# Fitting a minibinder to a Knr4/Smi1-like domain

How can a small protein satisfy a surface where charged groups, exposed backbone and greasy side chains lie close together? Burying nonpolar surface is usually favorable, but a polar group taken out of water needs a new partner. That is the problem posed by this site on a Knr4/Smi1-like domain-containing protein from an unclassified Methylomonas.

Target sequence: MRERAMETEIIESAVPLSESDIERIEERIGIKLPSELKMFLLKSNGGKPKPDTVCFEGEYFDSVAFFYGEEFRSYVSDLILSTENYRDLIPGHYLPFGESLGGNVYCLSLKDEDYGAVYYWDHEMANYDGEPWEENMTKLSNALSEFIDGLHEECA

Starting binder, 65 residues: MLRVKIKATFGDIEIEKIIEVDEDSKEEIKDVYRDVKMQLYEEALRKGSTIKEIKKNYKVEVKYL

Structure prediction before any mutation:
């Protein structure tokens, strides 16, 4: 349905993080989490959205396979490890927070001009042979809450 | 019923699952695809590969049997 999305549910979350968990994460990665991401993690530690489809300009764009969290035994879905693993691939003013099924990455902007906006990193267009570039980044929404609330079952 | 094989490969690492699904089982196939890919990434990272190397060279195939 192309209309306003139904309330998005986050399923398969781990135990919600505490304020002290957030502080520990921020210390480890050297970055203050944008407030909406902090609020999200205090309610839902990782997990996957239902519905999960990202529509962009009216058409299917991609899906959200999962959000990162603090899962000590997972290299792929761990927020701290994912931030470290993508340091050479995603420009440093973006903070990864989730992935698509195909291995693309959803990020929050840390830039002054659009702090907290949601961006998409396309892994097939990434610069694997040099410094990360902006050519494979697409801005999807102005805020995390807007992004999550805008998820669909399917695009019209 | 359909039999579907989902296989991820990277270097000498190979993770696969075979499932039996109904005609309308898109979500089950998506879940298994994600799990197989995640297992591949986990093993490759544990063995010392970088995410850059993995993203550049991994493959995932879906085959109906």
């Amino acid at each position: 349905m192309r209309e306003r999305a139904m309330e998005t549910e986050i399923i398969e979350s781990a135990v919600p993080l505490s304020e002290s968990d957030i502080e520990r994460i921020e210390e480890r990665i050297g970055i203050k989490l944008p407030s909406e991401l902090k609020m999200f993690l205090l309610k839902s530690n990782g997990g996957k959205p239902k519905p999960d489809t990202v529509c962009f300009e009216g058409e299917y764009f991609d899906s959200v396979a999962f959000f990162y969290g603090e899962e000590f035994r997972s290299y792929v879905s761990d927020l701290i490890l994912s931030t470290e693993n993508y340091r050479d691939l995603i420009p440093g003013h973006y903070l990864p927070f989730g992935e698509s099924l195909g291995g693309n990455v959803y990020c929050l902007s840390l830039k002054d001009e659009d702090y907290g906006a949601v961006y998409y990193w396309d892994h097939e267009m990434a610069n694997y042979d040099g410094e990360p570039w902006e050519e494979n980044m697409t801005k999807l929404s102005n805020a995390l809450s807007e992004f999550i609330d805008g998820l669909h079952e399917e695009c019209a | 019923m359909l039999r579907v094989k989902i296989k991820a490969t990277f270097g000498d690492i190979e993770i696969e699952k075979i499932i039996e699904v109904d005609e309308d089982s898109k979500e089950e196939i998506k879940d298994v695809y994600r799990d197989v890919k995640m297992q591949l990434y986990e093993e490759a990272l544990r063995k010392g590969s970088t995410i850059k190397e993995i993203k550049k060279n991994y493959k995932v195939e879906v085959k109906y049997l």

The binder meets the target mainly through two helices, with positions 27 to 45 in helix 1 and 51 to 56 in helix 2, followed by a loop carrying position 58. Every mutation is in the binder, and each trial is compared with the working design, the best one so far. All structures and binding effects here are computed, and none is measured.

## Trial 1: K52E

Would K52E change predicted binding relative to the starting design? Yes, it weakens it.

In helix 2, K52 lies against target L89 and Y128. With glutamate there, the model cannot place the binder reliably, so the new contacts are unknown. Repulsion from nearby target D88 is one possible cause. The starting design stays.

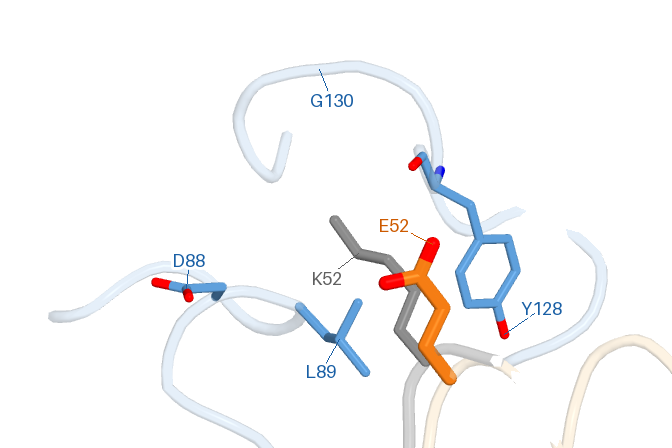
K52E near target D88, L89 and Y128, with the old side chain in gray, the new one in orange and target residues in blue. Here and below, any dashes link polar atoms that lie close in one sampled model; a bond that most other predictions lack is treated as absent in the text.

## Trial 2: M38V and I51M

Are M38V and I51M together a predicted upgrade? Yes, they are.

In helix 1, the shorter V38 keeps contact with target V76 but loses F66. In helix 2, M51 retains target N85 and Y86 and also reaches L89, while binder K55 gains a salt bridge to target E99. Flexible methionine may fit this patch better than branched isoleucine, but neither mutation can be credited alone. Both enter the working design.

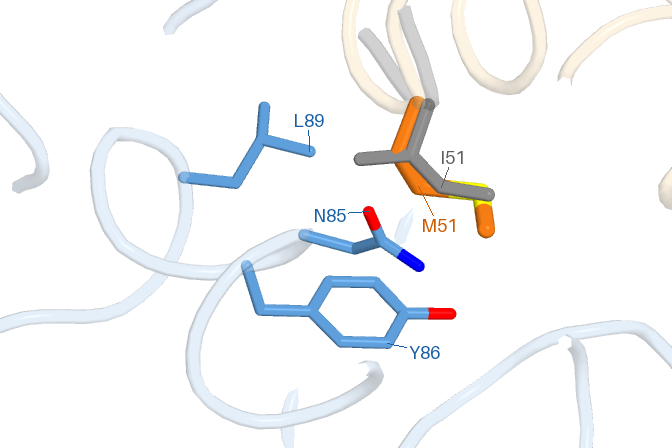
I51M beside target N85, Y86 and L89.

## Trial 3: K52L and K55Q

Would K52L with K55Q help or hurt the modelled interaction? The pair hurts it.

L52 keeps target L89 and Y128 but loses D88. Also in helix 2, Q55 preserves hydrogen bonds to target Y86 and the G103 backbone and adds others, yet cannot form the salt bridge to E99. Losing positive charge near acidic residues may outweigh the new bonds. Both lysines stay.

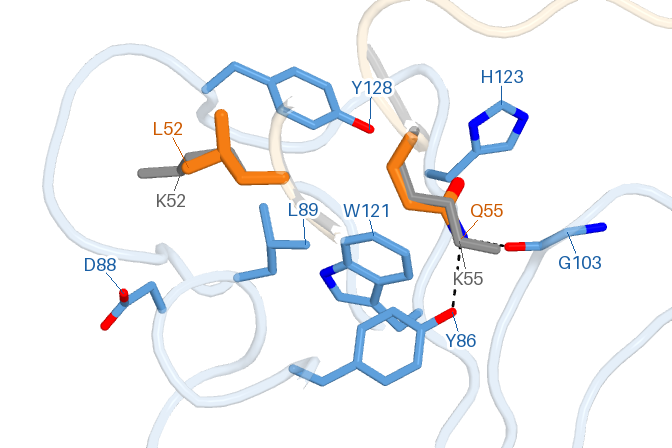
K55Q and K52L among target Y86, D88, L89, H123 and Y128.

## Trial 4: Y58F

Is predicted binding preserved, improved or reduced by Y58F? It is improved.

In the loop, Y58 touches target H123 and hydrogen-bonds to the G102 backbone. Phenylalanine gives up that bond and keeps the ring contact, while the backbone of binder K55 gains a hydrogen bond to target Y128. The hydroxyl may not have repaid the cost of leaving water. F58 is carried forward.

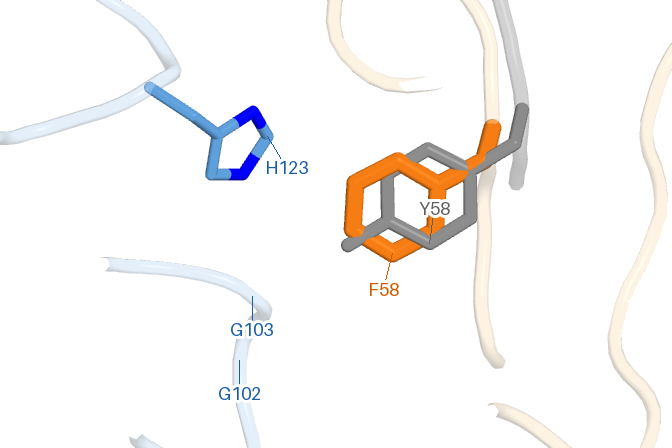
Y58F near target G102, G103 and H123.

## Trial 5: K55W

Would K55W be expected to bind any differently from the working design? Yes, far more weakly.

K55 lies among target Y86, W121, H123 and Y128, pairs with E99, and hydrogen-bonds to Y86 and the G103 backbone. Tryptophan loses these polar links and rests against S82, N85 and Y86 as the binder shifts. The site seems suited to a slender chain with a charged tip, and K55 stays.

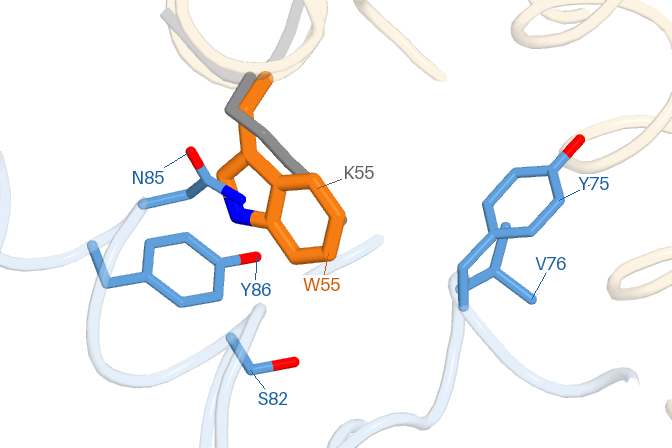
K55W near target S82, N85 and Y86, with the old binder laid onto the new pose.

## Trial 6: R46K and M51I

Is R46K with M51I an upgrade for predicted binding? No, it is a downgrade.

Neither arginine nor lysine at position 46 in helix 1 holds a steady target contact here. I51 keeps target N85 but exchanges Y86 and L89 for Y75, and the binder moves. This is consistent with a preference for methionine, although R46K prevents a clean test. Neither mutation is kept.

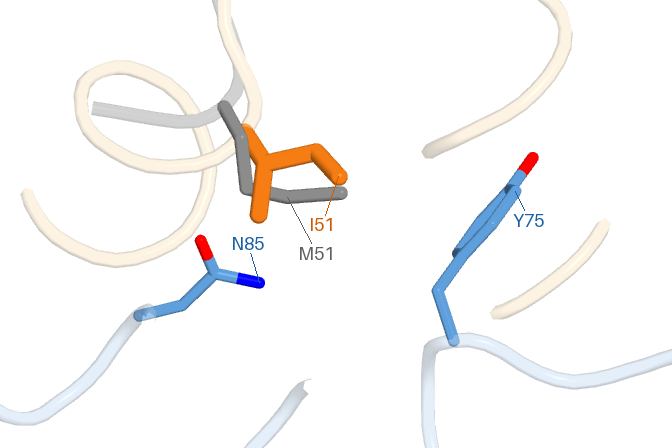
M51I near target Y75 and N85, with the old binder laid onto the new pose.

## Trial 7: K30M

Would K30M help or hurt in the model? It hurts a great deal.

In helix 1, K30 forms a salt bridge with target D52 and leans on L101. Methionine keeps the nonpolar contact but has no charge to offer D52, which suggests that the salt bridge is the valuable part. K30 remains.

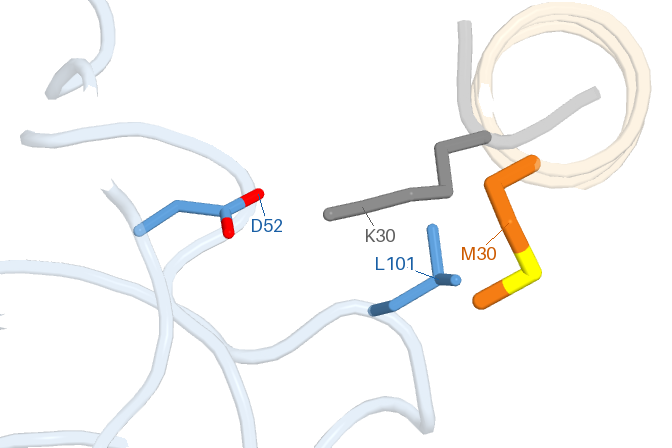
K30M beside target D52 and L101.

## Trial 8: K30A

Does K30A preserve, improve or reduce computed binding? It reduces it sharply.

Alanine loses the salt bridge to target D52 and only grazes L101. Since methionine retains L101 and also fares badly, the missing charge is the likeliest shared cause. The working design is unchanged.

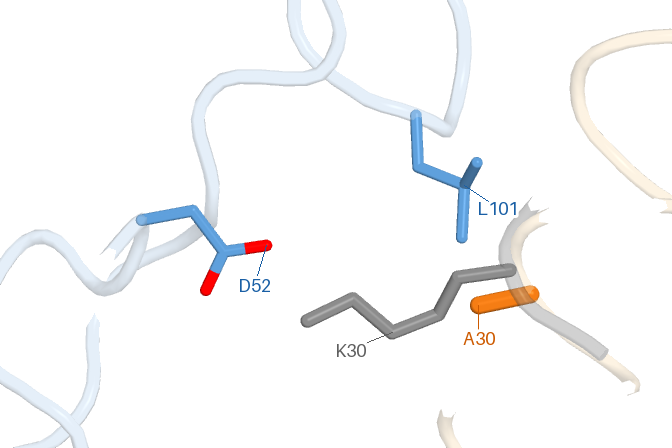
K30A beside target D52 and L101.

## Trial 9: Y33L

Would Y33L make a difference to predicted binding? No, essentially none.

Both tyrosine and leucine at this helix 1 position rest against target L101. A nonpolar surface appears sufficient, with no evident need for the ring or hydroxyl. With nothing gained, Y33 stays.

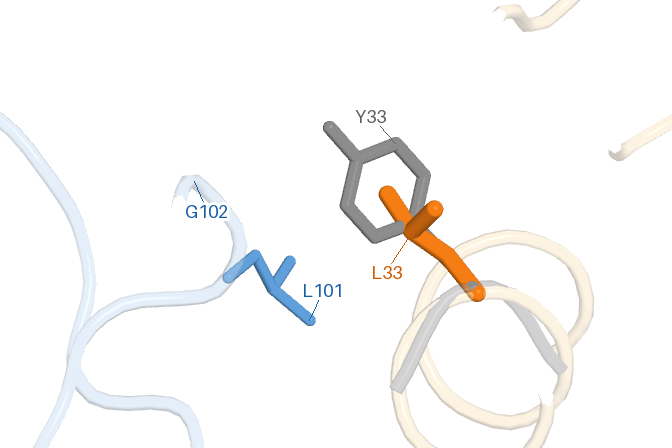
Y33L near target L101 and G102.

## Trial 10: K37N and F58R

Do K37N and F58R amount to a predicted upgrade? No, they are a sideways move.

In helix 1, K37 pairs with target E99 and hydrogen-bonds to the backbone of S100 and L101, whereas the shorter N37 holds no lasting contact. R58 trades target H123 for a hydrogen bond to the G102 backbone. The effects may cancel, or both may be small. The pair is not adopted.

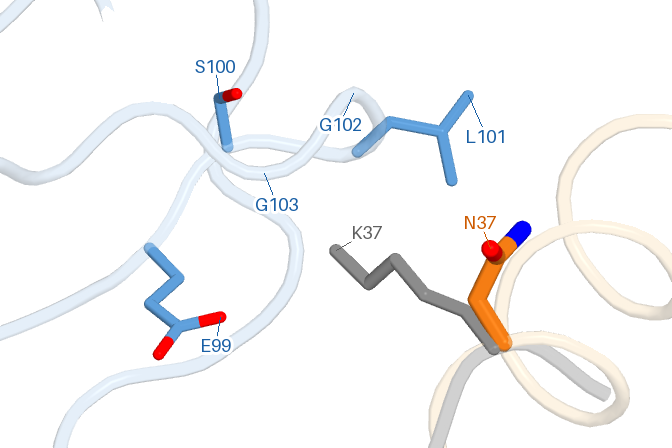
K37N near the target stretch from E99 to G103.

## Trial 11: K55L and K56R

Are K55L and K56R expected to help or hurt? Together they hurt greatly.

L55 still touches target W121, H123 and Y128 but loses the polar links to Y86, E99 and G103. Next to it, R56 keeps target Y128 and adds a salt bridge to D129. Given K55W, the loss at position 55 is the likelier cause, though the two are not separated. Neither is kept.

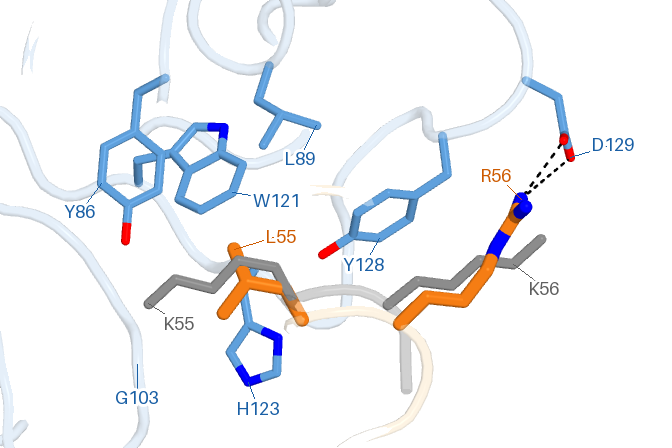
K55L and K56R among target Y86, W121, H123, Y128 and D129.

## Trial 12: L45D and K52W

With L45D and K52W, is modelled binding preserved, improved or reduced? It is greatly reduced.

In helix 1, L45 only brushes target V76 and N85, while D45 sits against Y75. W52 keeps the lysine's contacts with target L89 and Y128. Binder E42 also loses its hold on target S74 and V76. An acid beside a nonpolar patch could be costly, as could losing the charge at 52. Both mutations are dropped.

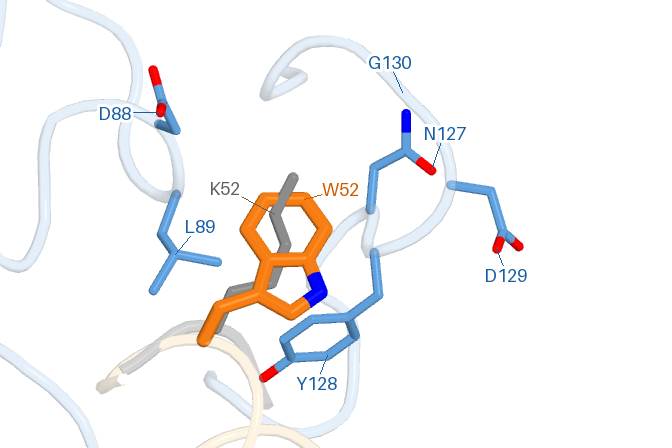
K52W near target D88, L89, Y128 and D129.

## Trial 13: D31E and K52Y

Would D31E with K52Y alter predicted binding? Yes, it becomes weaker.

In helix 1, E31 keeps the aspartate's salt bridge to target K48, but its longer chain approaches the like charge of target E12. Y52 retains target L89 and Y128 and adds a hydrogen bond to the Y128 backbone. Repulsion at 31 or lost charge at 52 could be responsible. D31 and K52 stay.

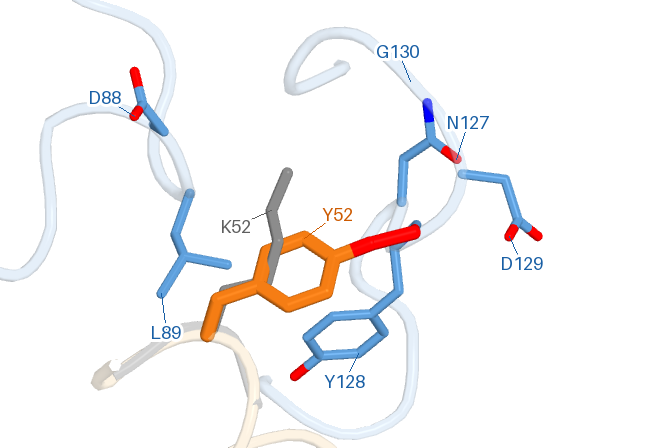
K52Y near target D88, L89, Y128 and D129.

## Trial 14: K55N

Is K55N an upgrade in the model? No, it is a large downgrade.

Asparagine gives up the lysine's whole network, including target Y86, E99 and G103, and touches only L89 as the binder shifts. Polarity alone seems insufficient. Taken with the other replacements, this suggests that position 55 needs both reach and positive charge, so K55 remains.

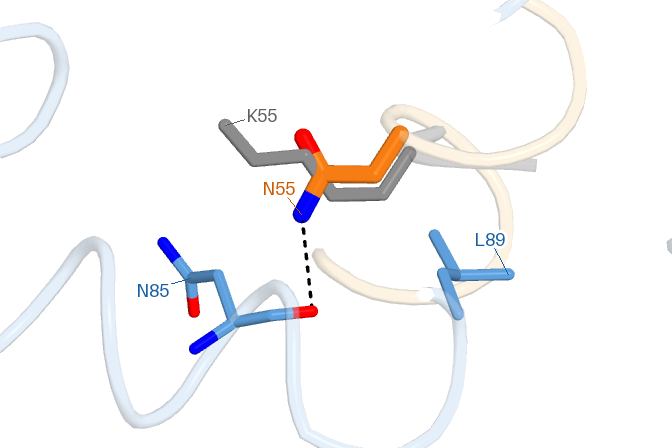
K55N near target N85 and L89, with the old binder laid onto the new pose.

## Trial 15: F58N

Would F58N help or hurt the predicted interaction? It hurts.

The ring's contact with target H123 disappears, and N58 finds no steady partner. Binder K37 also loses its salt bridge to target E99. Since the design containing R58 held level, the position may need a side chain large enough to reach the target, though not necessarily a ring. F58 stays.

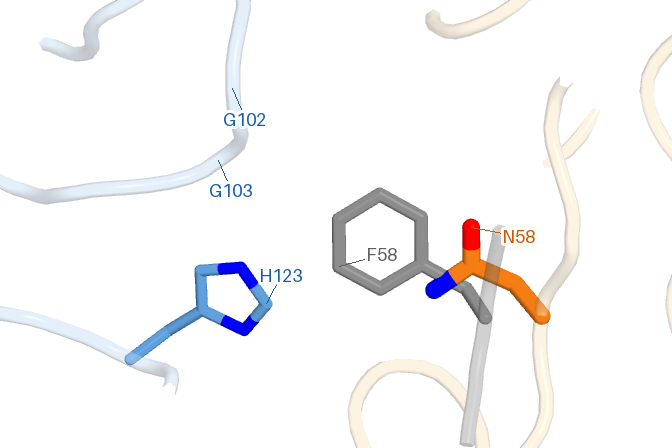
F58N near target G102, G103 and H123.

## Trial 16: Y41L

Is computed binding preserved, improved or reduced after Y41L? It improves.

In helix 1, Y41 touches target V76 and hydrogen-bonds to E99. Leucine keeps only V76, and binder V38 loses that contact. However, binder E42 now lies against target S74 and Y75 and hydrogen-bonds to the Y75 backbone. The smaller side chain may let the helix settle closer to this loop. L41 joins the working design.

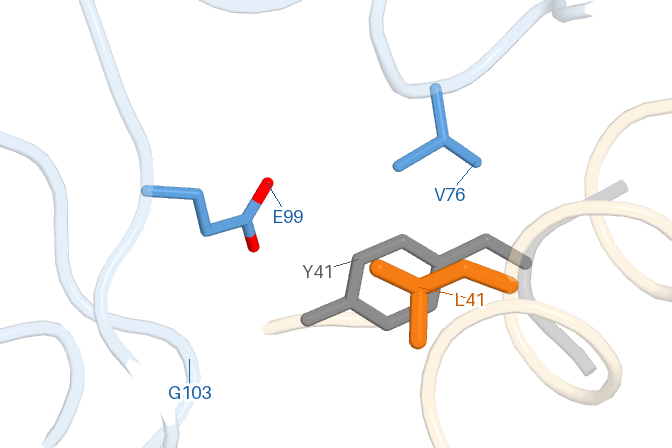
Y41L near target V76, E99 and G103.

## Trial 17: K37Y

Would K37Y be predicted to bind differently from the working design? No, it is about the same.

K37 hydrogen-bonds to the backbone of target S100 and L101 and touches G103. Tyrosine keeps G103 and bonds to E99 instead, while binder E42 loses its bonds to the target backbone. Together with the K37N trial, this suggests a tolerant position. K37 stays.

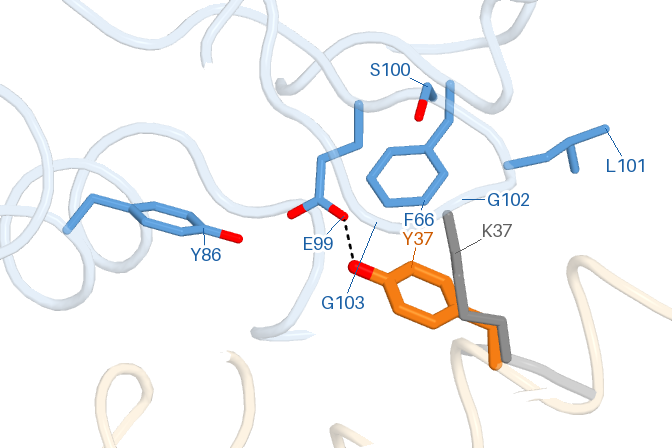
K37Y near target E99, S100, L101 and G103.

## Trial 18: L45M

Is L45M a predicted upgrade? No, it is a sideways move.

L45 now rests against target Y75, and methionine does the same. Either nonpolar chain appears able to cover the ring, so L45 is retained.

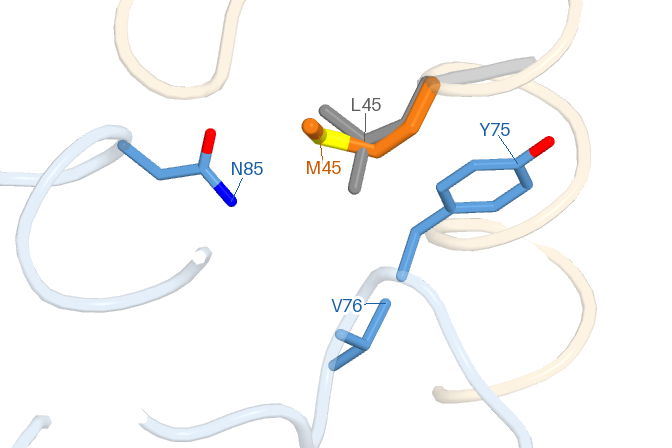
L45M near target Y75, V76 and N85.

## The resulting design

The best design carries M38V, Y41L, I51M and Y58F. It is predicted to bind far better than the start, with a confidently modelled interface.

Final sequence: MLRVKIKATFGDIEIEKIIEVDEDSKEEIKDVYRDVKVQLLEEALRKGSTMKEIKKNFKVEVKYL

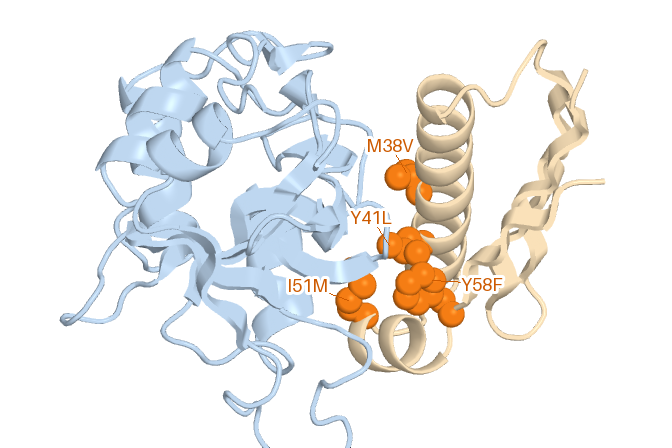
The final complex, with the target in pale blue, the binder in pale orange and the side chains that differ from the start as orange spheres.

## What this target wants from a binder

The predictions most clearly favor two binder lysines. K30 pairs with target D52, and K55 reaches among target Y86, W121, H123 and Y128 to bond with E99 and the G103 backbone. They also favor K52 beside target D88, although only its replacement by glutamate was tested alone.

Around these charges, the models favor nonpolar side chains: leucine at 41 against target V76, phenylalanine at 58 against H123, and methionine at 51 against N85, Y86 and L89, the last introduced together with V38. Binder D31 pairs with target K48, and E42 bonds to the target loop from S74 to V76, but neither has its contribution isolated. There is more freedom at 33 (tyrosine or leucine), 37 (lysine or tyrosine) and 45 (leucine or methionine).

The predictions argue against removing the charge at 30 or 55, placing an acid at 52, or shrinking 58 to asparagine. They also caution against keeping a hydrogen bond for its own sake, since the designs without the tyrosine bonds at 41 and 58 are expected to bind better.